# Tuning a minibinder against a bacterial HepT-like protein

The target, a bacterial HepT-like domain-containing protein: MDNKLEAKIANEVSRIDKLLNDSGLLFEVCAAREPDFIEISAAALTLHSFYNGLENIILLIVKNIDGAVEQDSQWHKFLFEQAFKANAKRTALFRADLKEALESYLYFRHFVRHSYGSELDWDRLRPLVEKIREVWDATKADLNNFRQNN

The starting design, a 76-residue minibinder: MSEEEKIHKKLMKQQAKRLIERIERKIEHADPKSKKKLRKIKKDIKKLAGKDPVEQAILLFKYLREIESIPVVDEN

Predicted structure:
Amino acid sequence: MDNKLEAKIANEVSRIDKLLNDSGLLFEVCAAREPDFIEISAAALTLHSFYNGLENIILLIVKNIDGAVEQDSQWHKFLFEQAFKANAKRTALFRADLKEALESYLYFRHFVRHSYGSELDWDRLRPLVEKIREVWDATKADLNNFRQNN
Amino acid sequence: MSEEEKIHKKLMKQQAKRLIERIERKIEHADPKSKKKLRKIKKDIKKLAGKDPVEQAILLFKYLREIESIPVVDEN
Repeated sequence: MDNKLEAKIANEVSRIDKLLNDSGLLFEVCAAREPDFIEISAAALTLHSFYNGLENIILLIVKNIDGAVEQDSQWHKFLFEQAFKANAKRTALFRADLKEALESYLYFRHFVRHSYGSELDWDRLRPLVEKIREVWDATKADLNNFRQNN
Repeated sequence: MSEEEKIHKKLMKQQAKRLIERIERKIEHADPKSKKKLRKIKKDIKKLAGKDPVEQAILLFKYLREIESIPVVDEN
């Protein structure tokens, strides 16, 4: 993997790390008791930004190793699926057992896009907030293995 | 600016307005020292416009916690 691509991936990883570190207190408060609407909104945007950052990493790899990416209406799903597939040029980015968990954040991205306002649903956000550190740690570990082997 | 970013900025503007309204109600029942703190927070919230929406959301959360810690006189 060339040094320019590696540097861009490292930068996106750092942005996600910072995002989650900056949100640490928010997540602790949300876990301790039912969050206020302000807190739910902040959590929702954090979850959305988390997946966008991850998708940027997937896009960097697919575009620079596999080739051009068609940005049609289904390109978000296309990129997500490519992260779990090997091809002649590269291994899979992530192991299959992360797929269900990561897919939850993709689906939430679609929901947040269409459901902003006073009626964000904490029951929908809660499992995503509770799992995000574990999911990111596992995803980052798989990404590091990919970066070392490709 | 993407359509998603416009929506996020509009949501953050709405949240800032709600928090300012909460401050204004709390000011009515606050002692002079607490009023001064609340007015400073109100001014700082108004300065969030133009920042990245995720940054705004995190800062609004932090201001909410600060506002909640300021005592007021109960008026029942």

At the outset, the binder's first and third helices lay against a mostly helical surface. The target offered hydrophobic side chains, including Phe37, Ile38 and Leu45, with charged Asp36, Arg109 and Arg113 around them. All structures and binding outcomes here came from computation, and none was measured. Mutated positions always belong to the binder.

## Trial 1: Positions 8 and 54

Valine in place of His8, with alanine in place of Val54, was inferior by the score. Both original residues had touched the target's Leu45, and His8 also reached its His48. The variant could not be placed reliably, leaving the cause uncertain.

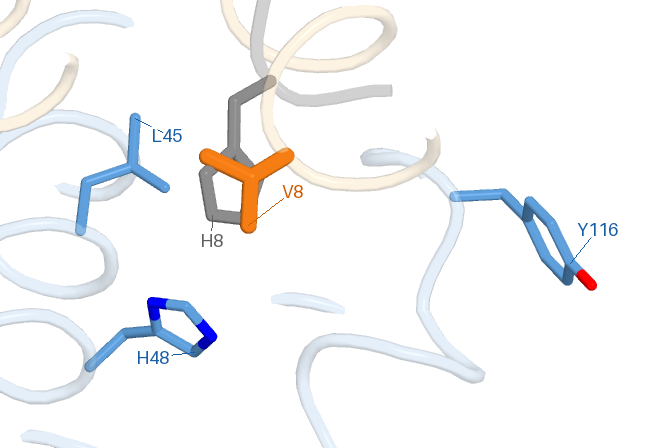
Valine in place of His8 near target Leu45, His48 and Tyr116, with the old side chain gray, the new orange and target residues blue. Each close-up shows one of several predicted models, with close polar atoms joined by dashes; only those that persist from model to model count as bonds in the text.

## Trial 2: Positions 4 and 15

Aspartate in place of Glu4 and glycine in place of Gln15 were together predicted to stabilize the complex, giving a new parent sequence. The shorter acid kept a salt bridge to the target's Arg113, lost Arg109 and met His48. Glycine gave up a hydrogen bond to the target's Ser41 and most nearby packing, so the contacts did not readily explain the gain.

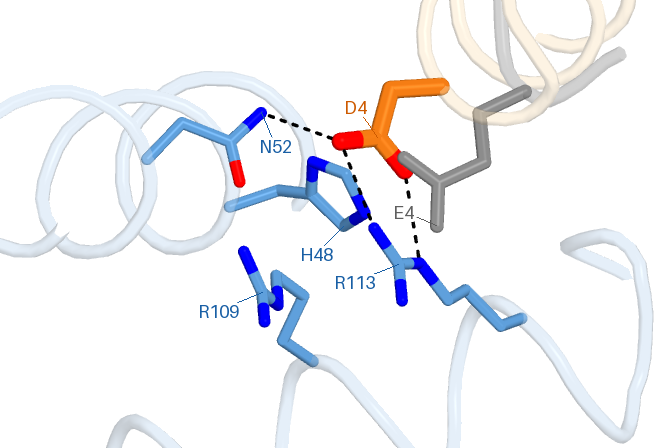
Aspartate in place of Glu4, with target His48, Asn52, Arg109 and Arg113.

## Trial 3: Positions 12 and 57

Arginine in place of Met12, plus tyrosine in place of Ala57, was expected to reduce affinity sharply. The originals had rested on the target's Leu45 and Ala42, respectively. No dependable pose emerged, but charge or bulk may have suited this nonpolar patch poorly.

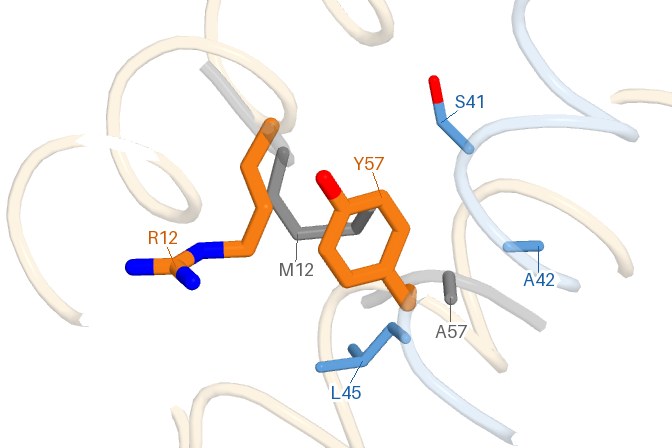
Arginine at 12 and tyrosine at 57, with target Ser41, Ala42 and Leu45.

## Trial 4: Position 58

Alanine in place of Ile58 was far superior by the score and was carried forward. Its contact moved from the target's Ser23 to Asp22, and the binder shifted, bringing its Leu11 onto the target's Leu45 and Val112. Trimming the side chain probably let the helices settle better, even though binder Asp4 lost its bridge to target Arg113.

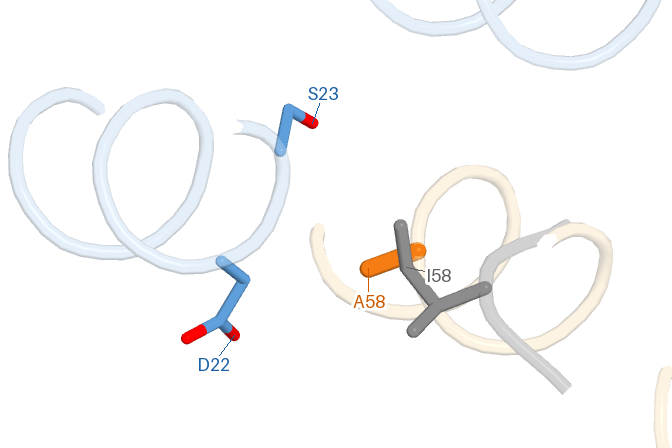
Alanine in place of Ile58, with target Asp22 and Ser23.

## Trial 5: Positions 8 and 52

Methionine in place of His8 and tyrosine in place of Asp52 were predicted to destabilize the complex greatly. Both new residues met the target's His48. However, the salt bridge from position 52 to the target's Arg15 vanished, and binder Leu11 left the target's Leu45 and Val112. Those losses may have outweighed the additions.

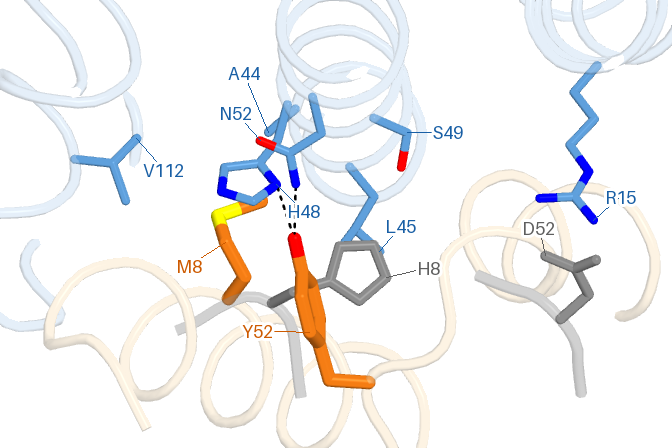
Methionine at 8 and tyrosine at 52, with target residues including Arg15, Leu45 and His48.

## Trial 6: Position 64

Isoleucine in place of Leu64 proved far inferior by the score. Both isomers touched the target's Ile38 and Glu39, so the contacts explained little. Branching next to the backbone may have fitted this helical position badly.

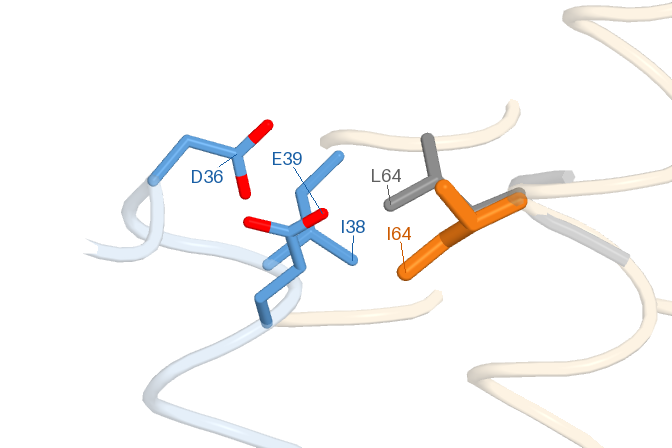
Isoleucine in place of Leu64, with target Asp36, Ile38 and Glu39.

## Trial 7: Position 57

With asparagine in place of Ala57, expected affinity fell steeply, and the binder's placement became uncertain. Alanine had nestled against the target's Ala42, Leu45 and Thr46, which probably left little room for anything larger.

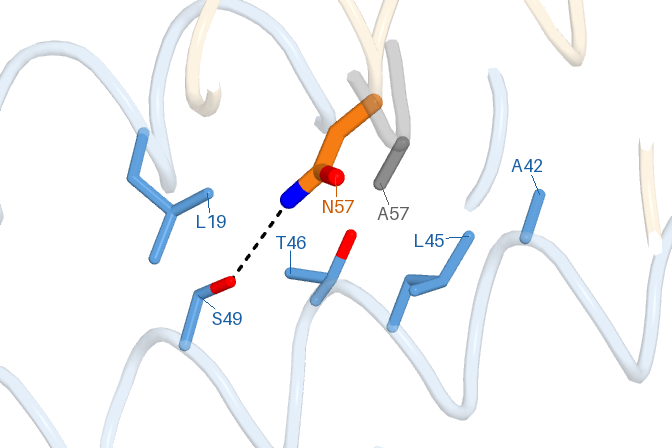
Asparagine in place of Ala57, with target residues including Ala42, Leu45 and Thr46.

## Trial 8: Positions 57 and 60

Leucine in place of Ala57, alongside threonine in place of Leu60, was predicted to destabilize the complex severely. Both originals had contacted the target's Ala42, and the variant yielded no trustworthy pose. Crowding at 57 was again plausible, though the mutation at 60 could have contributed.

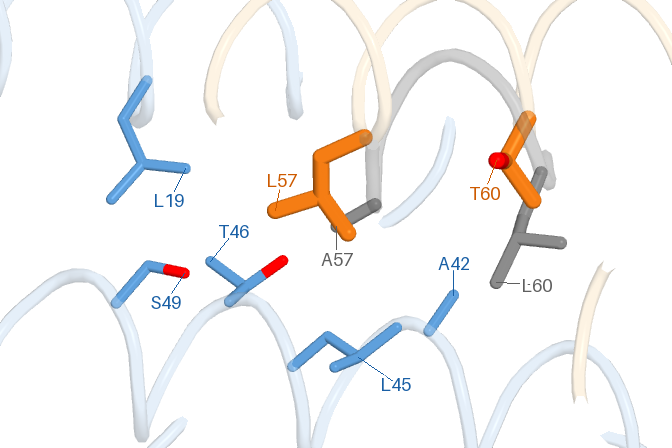
Leucine at 57 and threonine at 60, with target residues including Ala42 and Leu45.

## Trial 9: Position 10

Arginine in place of Lys10 left predicted affinity about level, and the parent sequence stayed. Packing against the target's Tyr116 gave way to a backbone hydrogen bond with its Val112, apparently an even trade.

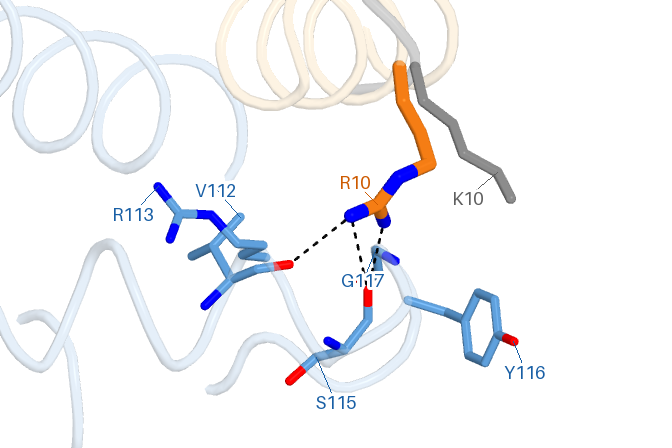
Arginine in place of Lys10, with target residues including Val112 and Tyr116.

## Trial 10: Positions 18, 53, 57 and 64

Valine in place of both Arg18 and Leu64, glutamine in place of Pro53 and phenylalanine in place of Ala57 were far inferior by the score. The binder adopted a different pose, with position 18 leaving the target's Phe37 and Ile38, and position 64 moving to its His48. Bulk at 57 and branching at 64 were both suspects.

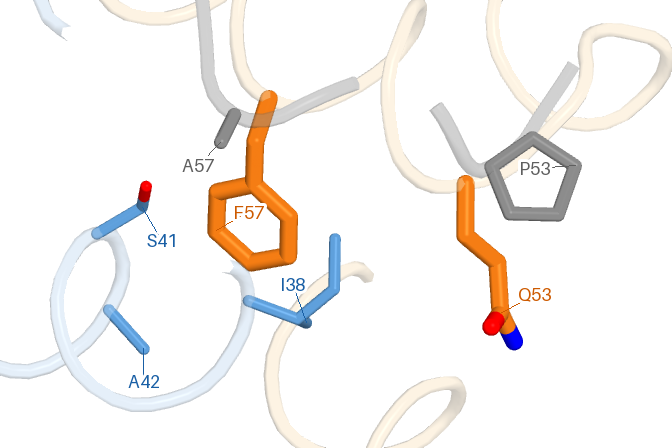
Phenylalanine at 57 and glutamine at 53 near target Ile38, Ser41 and Ala42, with the old binder overlaid on the new pose.

## Trial 11: Positions 4, 54 and 58

Glutamate in place of Asp4, threonine in place of Val54 and glycine in place of Ala58 were roughly neutral by the score and were not kept. Glutamate exchanged a salt bridge with the target's Arg109 for a hydrogen bond to its His76. The other two only grazed the target, suggesting that their earlier packing was dispensable.

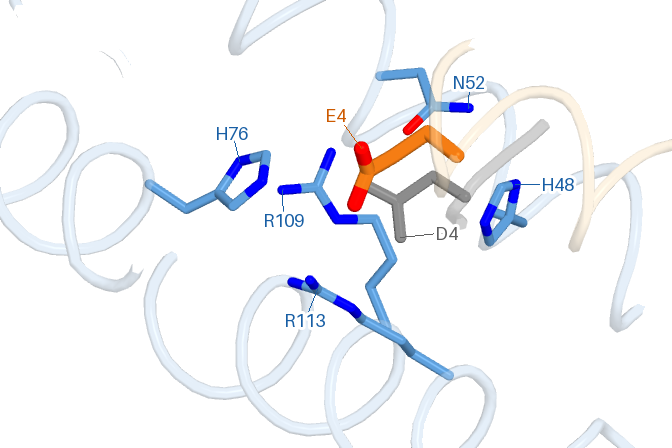
Glutamate in place of Asp4, with target residues including His76, Arg109 and Arg113.

## Trial 12: Positions 4 and 8

Glutamine in place of Asp4, combined with tyrosine in place of His8, was expected to reduce affinity. Neutral glutamine lost the salt bridge to the target's Arg109. Tyrosine hydrogen-bonded to the backbone of the target's Ala44 and reached its Val112, but the pose shifted. As with methionine at 8, binder Leu11 lost its hydrophobic partners Leu45 and Val112.

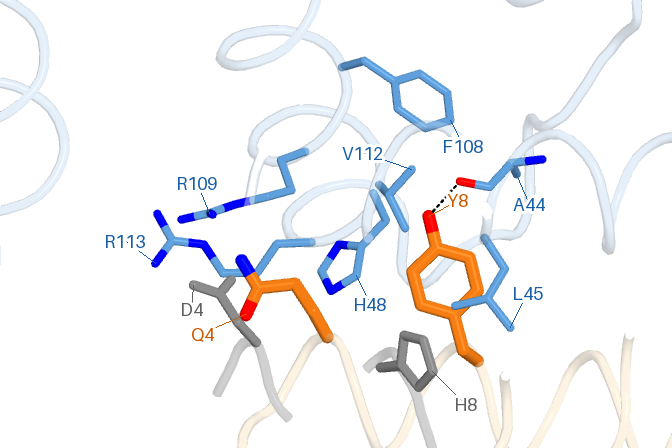
Tyrosine at 8 and glutamine at 4, with target residues including Ala44, His48 and Arg109.

## Trial 13: Positions 12, 18 and 54

Leucine in place of Met12, lysine in place of Arg18 and aspartate in place of Val54 were expected to enhance affinity, and all entered the parent sequence. The first two kept their partners, while aspartate took over the salt bridge to the target's Arg15 from binder Asp52. Binder His8 also gained a hydrogen bond to target His48. Either interaction may have helped.

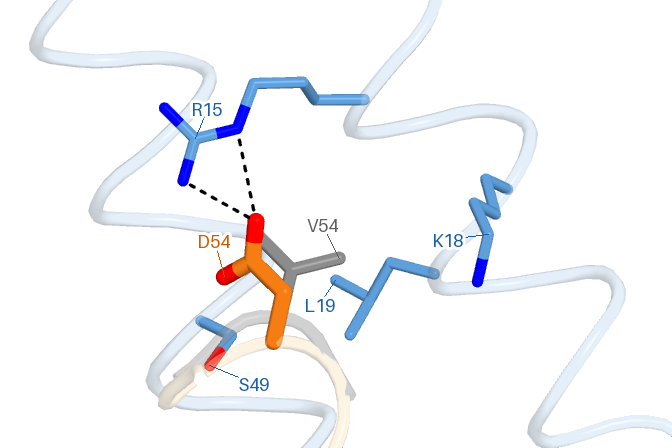
Aspartate in place of Val54, with target Arg15, Lys18, Leu19 and Ser49.

## Trial 14: Positions 7, 11, 56 and 57

Alanine in place of Ile7, isoleucine in place of Leu11, histidine in place of Gln56 and glycine in place of Ala57 were predicted to stabilize the complex, and became the parent sequence. Isoleucine extended its packing to the target's Ser41 and Gly117, while positions 56 and 57 made only glancing contact. Binder Asp4 regained its bridge to target Arg113. Smaller residues at 7 and 57 perhaps allowed a snugger fit, but no mutation was tested alone.

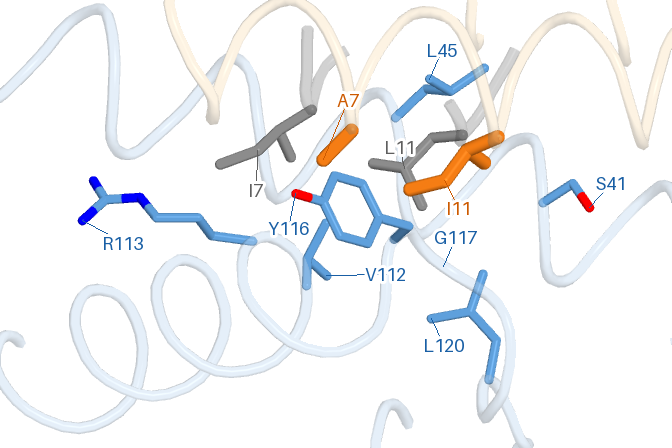
Isoleucine at 11 and alanine at 7, with target residues including Leu45, Val112 and Tyr116.

## Trial 15: Positions 3, 10, 11 and 60

Aspartate in place of Glu3, histidine in place of Lys10, valine in place of Ile11 and isoleucine in place of Leu60 made little difference by the score and were dropped. Packing thinned at 11 and 60, and position 3 lost its hydrogen bond to the target's Tyr116. Histidine's new bond to that tyrosine's backbone may have compensated.

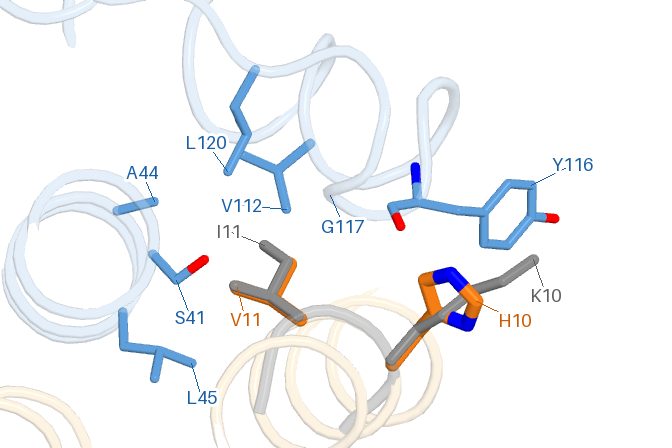
Valine at 11 and histidine at 10, with target residues including Leu45, Tyr116 and Leu120.

## Trial 16: Positions 4, 14, 19 and 54

Glutamate in place of Asp4, arginine in place of Gln14, tyrosine in place of Leu19 and asparagine in place of Asp54 were inferior by the score. Salt bridges to the target's Arg109 and Arg15 disappeared, as did packing between position 14 and its Phe37. Weaker charge pairing was one possible cause.

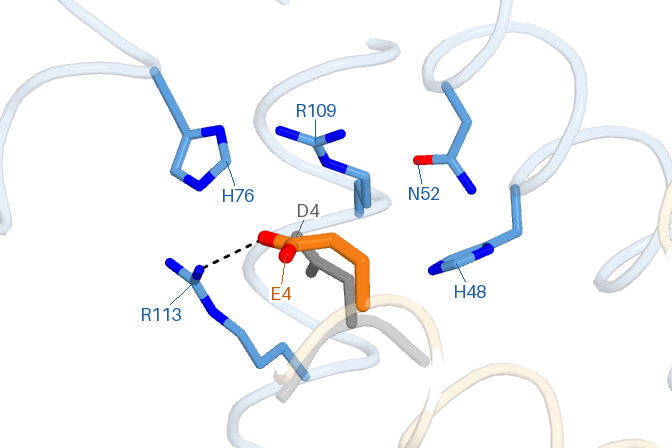
Glutamate in place of Asp4, with target residues including His76, Arg109 and Arg113.

## Trial 17: Positions 14, 18, 19 and 22

Isoleucine in place of Gln14, arginine in place of both Lys18 and Leu19, and lysine in place of Arg22 were expected to reduce affinity substantially. The arginine at 19 hydrogen-bonded to the target's Ile38 backbone and Ser41. That apparently could not offset position 22 losing its salt bridge to target Asp36 and position 14 leaving target Phe37.

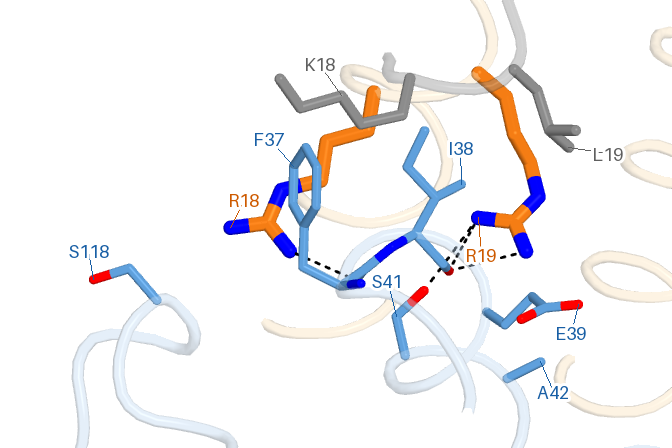
Arginines at 18 and 19, with target residues including Phe37, Ile38 and Ser41.

## Trial 18: Position 15

Leucine in place of Gly15 was predicted to destabilize the complex. It pressed against the target's Ser41, which binder Ile11 no longer reached, and binder His8 lost its hold on target His48. The added bulk probably disturbed the helix's seating.

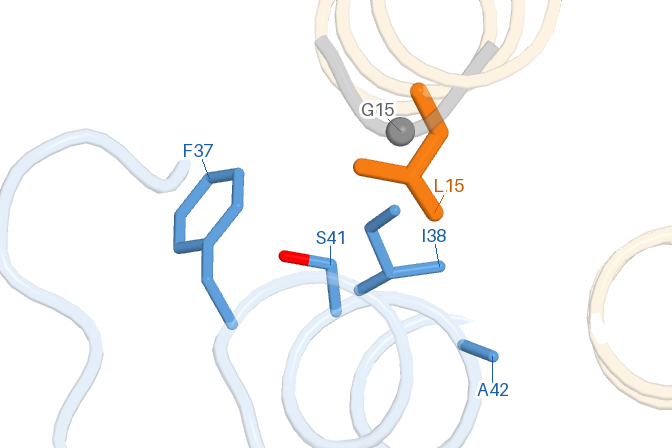
Leucine in place of Gly15, with target Phe37, Ile38, Ser41 and Ala42.

## What the target wants

The best design came from trial 14 and retained mutations from trials 2, 4 and 13. It was far superior to the start by the score, with a confidently modelled interface.

The final sequence: MSEDEKAHKKILKQGAKKLIERIERKIEHADPKSKKKLRKIKKDIKKLAGKDPDEHGALLFKYLREIESIPVVDEN

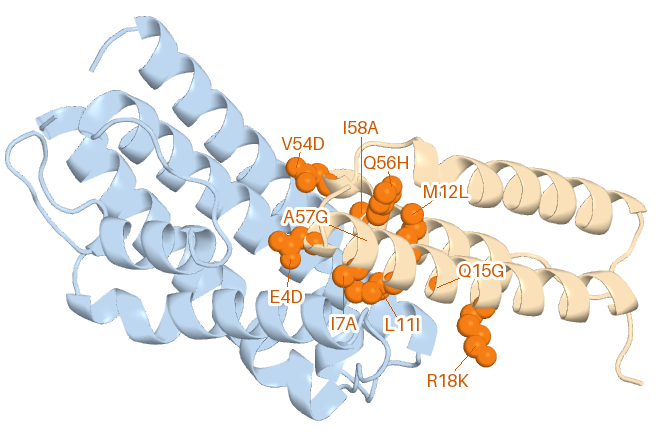
The final complex, with the target pale blue, the binder pale orange and mutated side chains as orange spheres.

The predictions favored a hydrophobic center. Binder positions 11, 12 and 60 carried aliphatic side chains against the target's Leu45. Binder Phe61 covered the target's Leu25, Leu26 and Val29, and binder Leu64 rested on its Ile38.

Around that center they favored complementary polar groups: acids at 4, 52 and 54 facing the target's Arg109, Arg113 and Arg15, arginine at 22 facing its Asp36, and histidine at 8 beside its His48. Support for these came from contacts and combined mutations.

The clearest preference was for small residues where the helices approached the target: glycine at 15, and alanine or glycine at 57 and 58. The predictions argued against bulk at those positions, against isoleucine or valine at 64, and against new contacts that came at the cost of packing at position 11.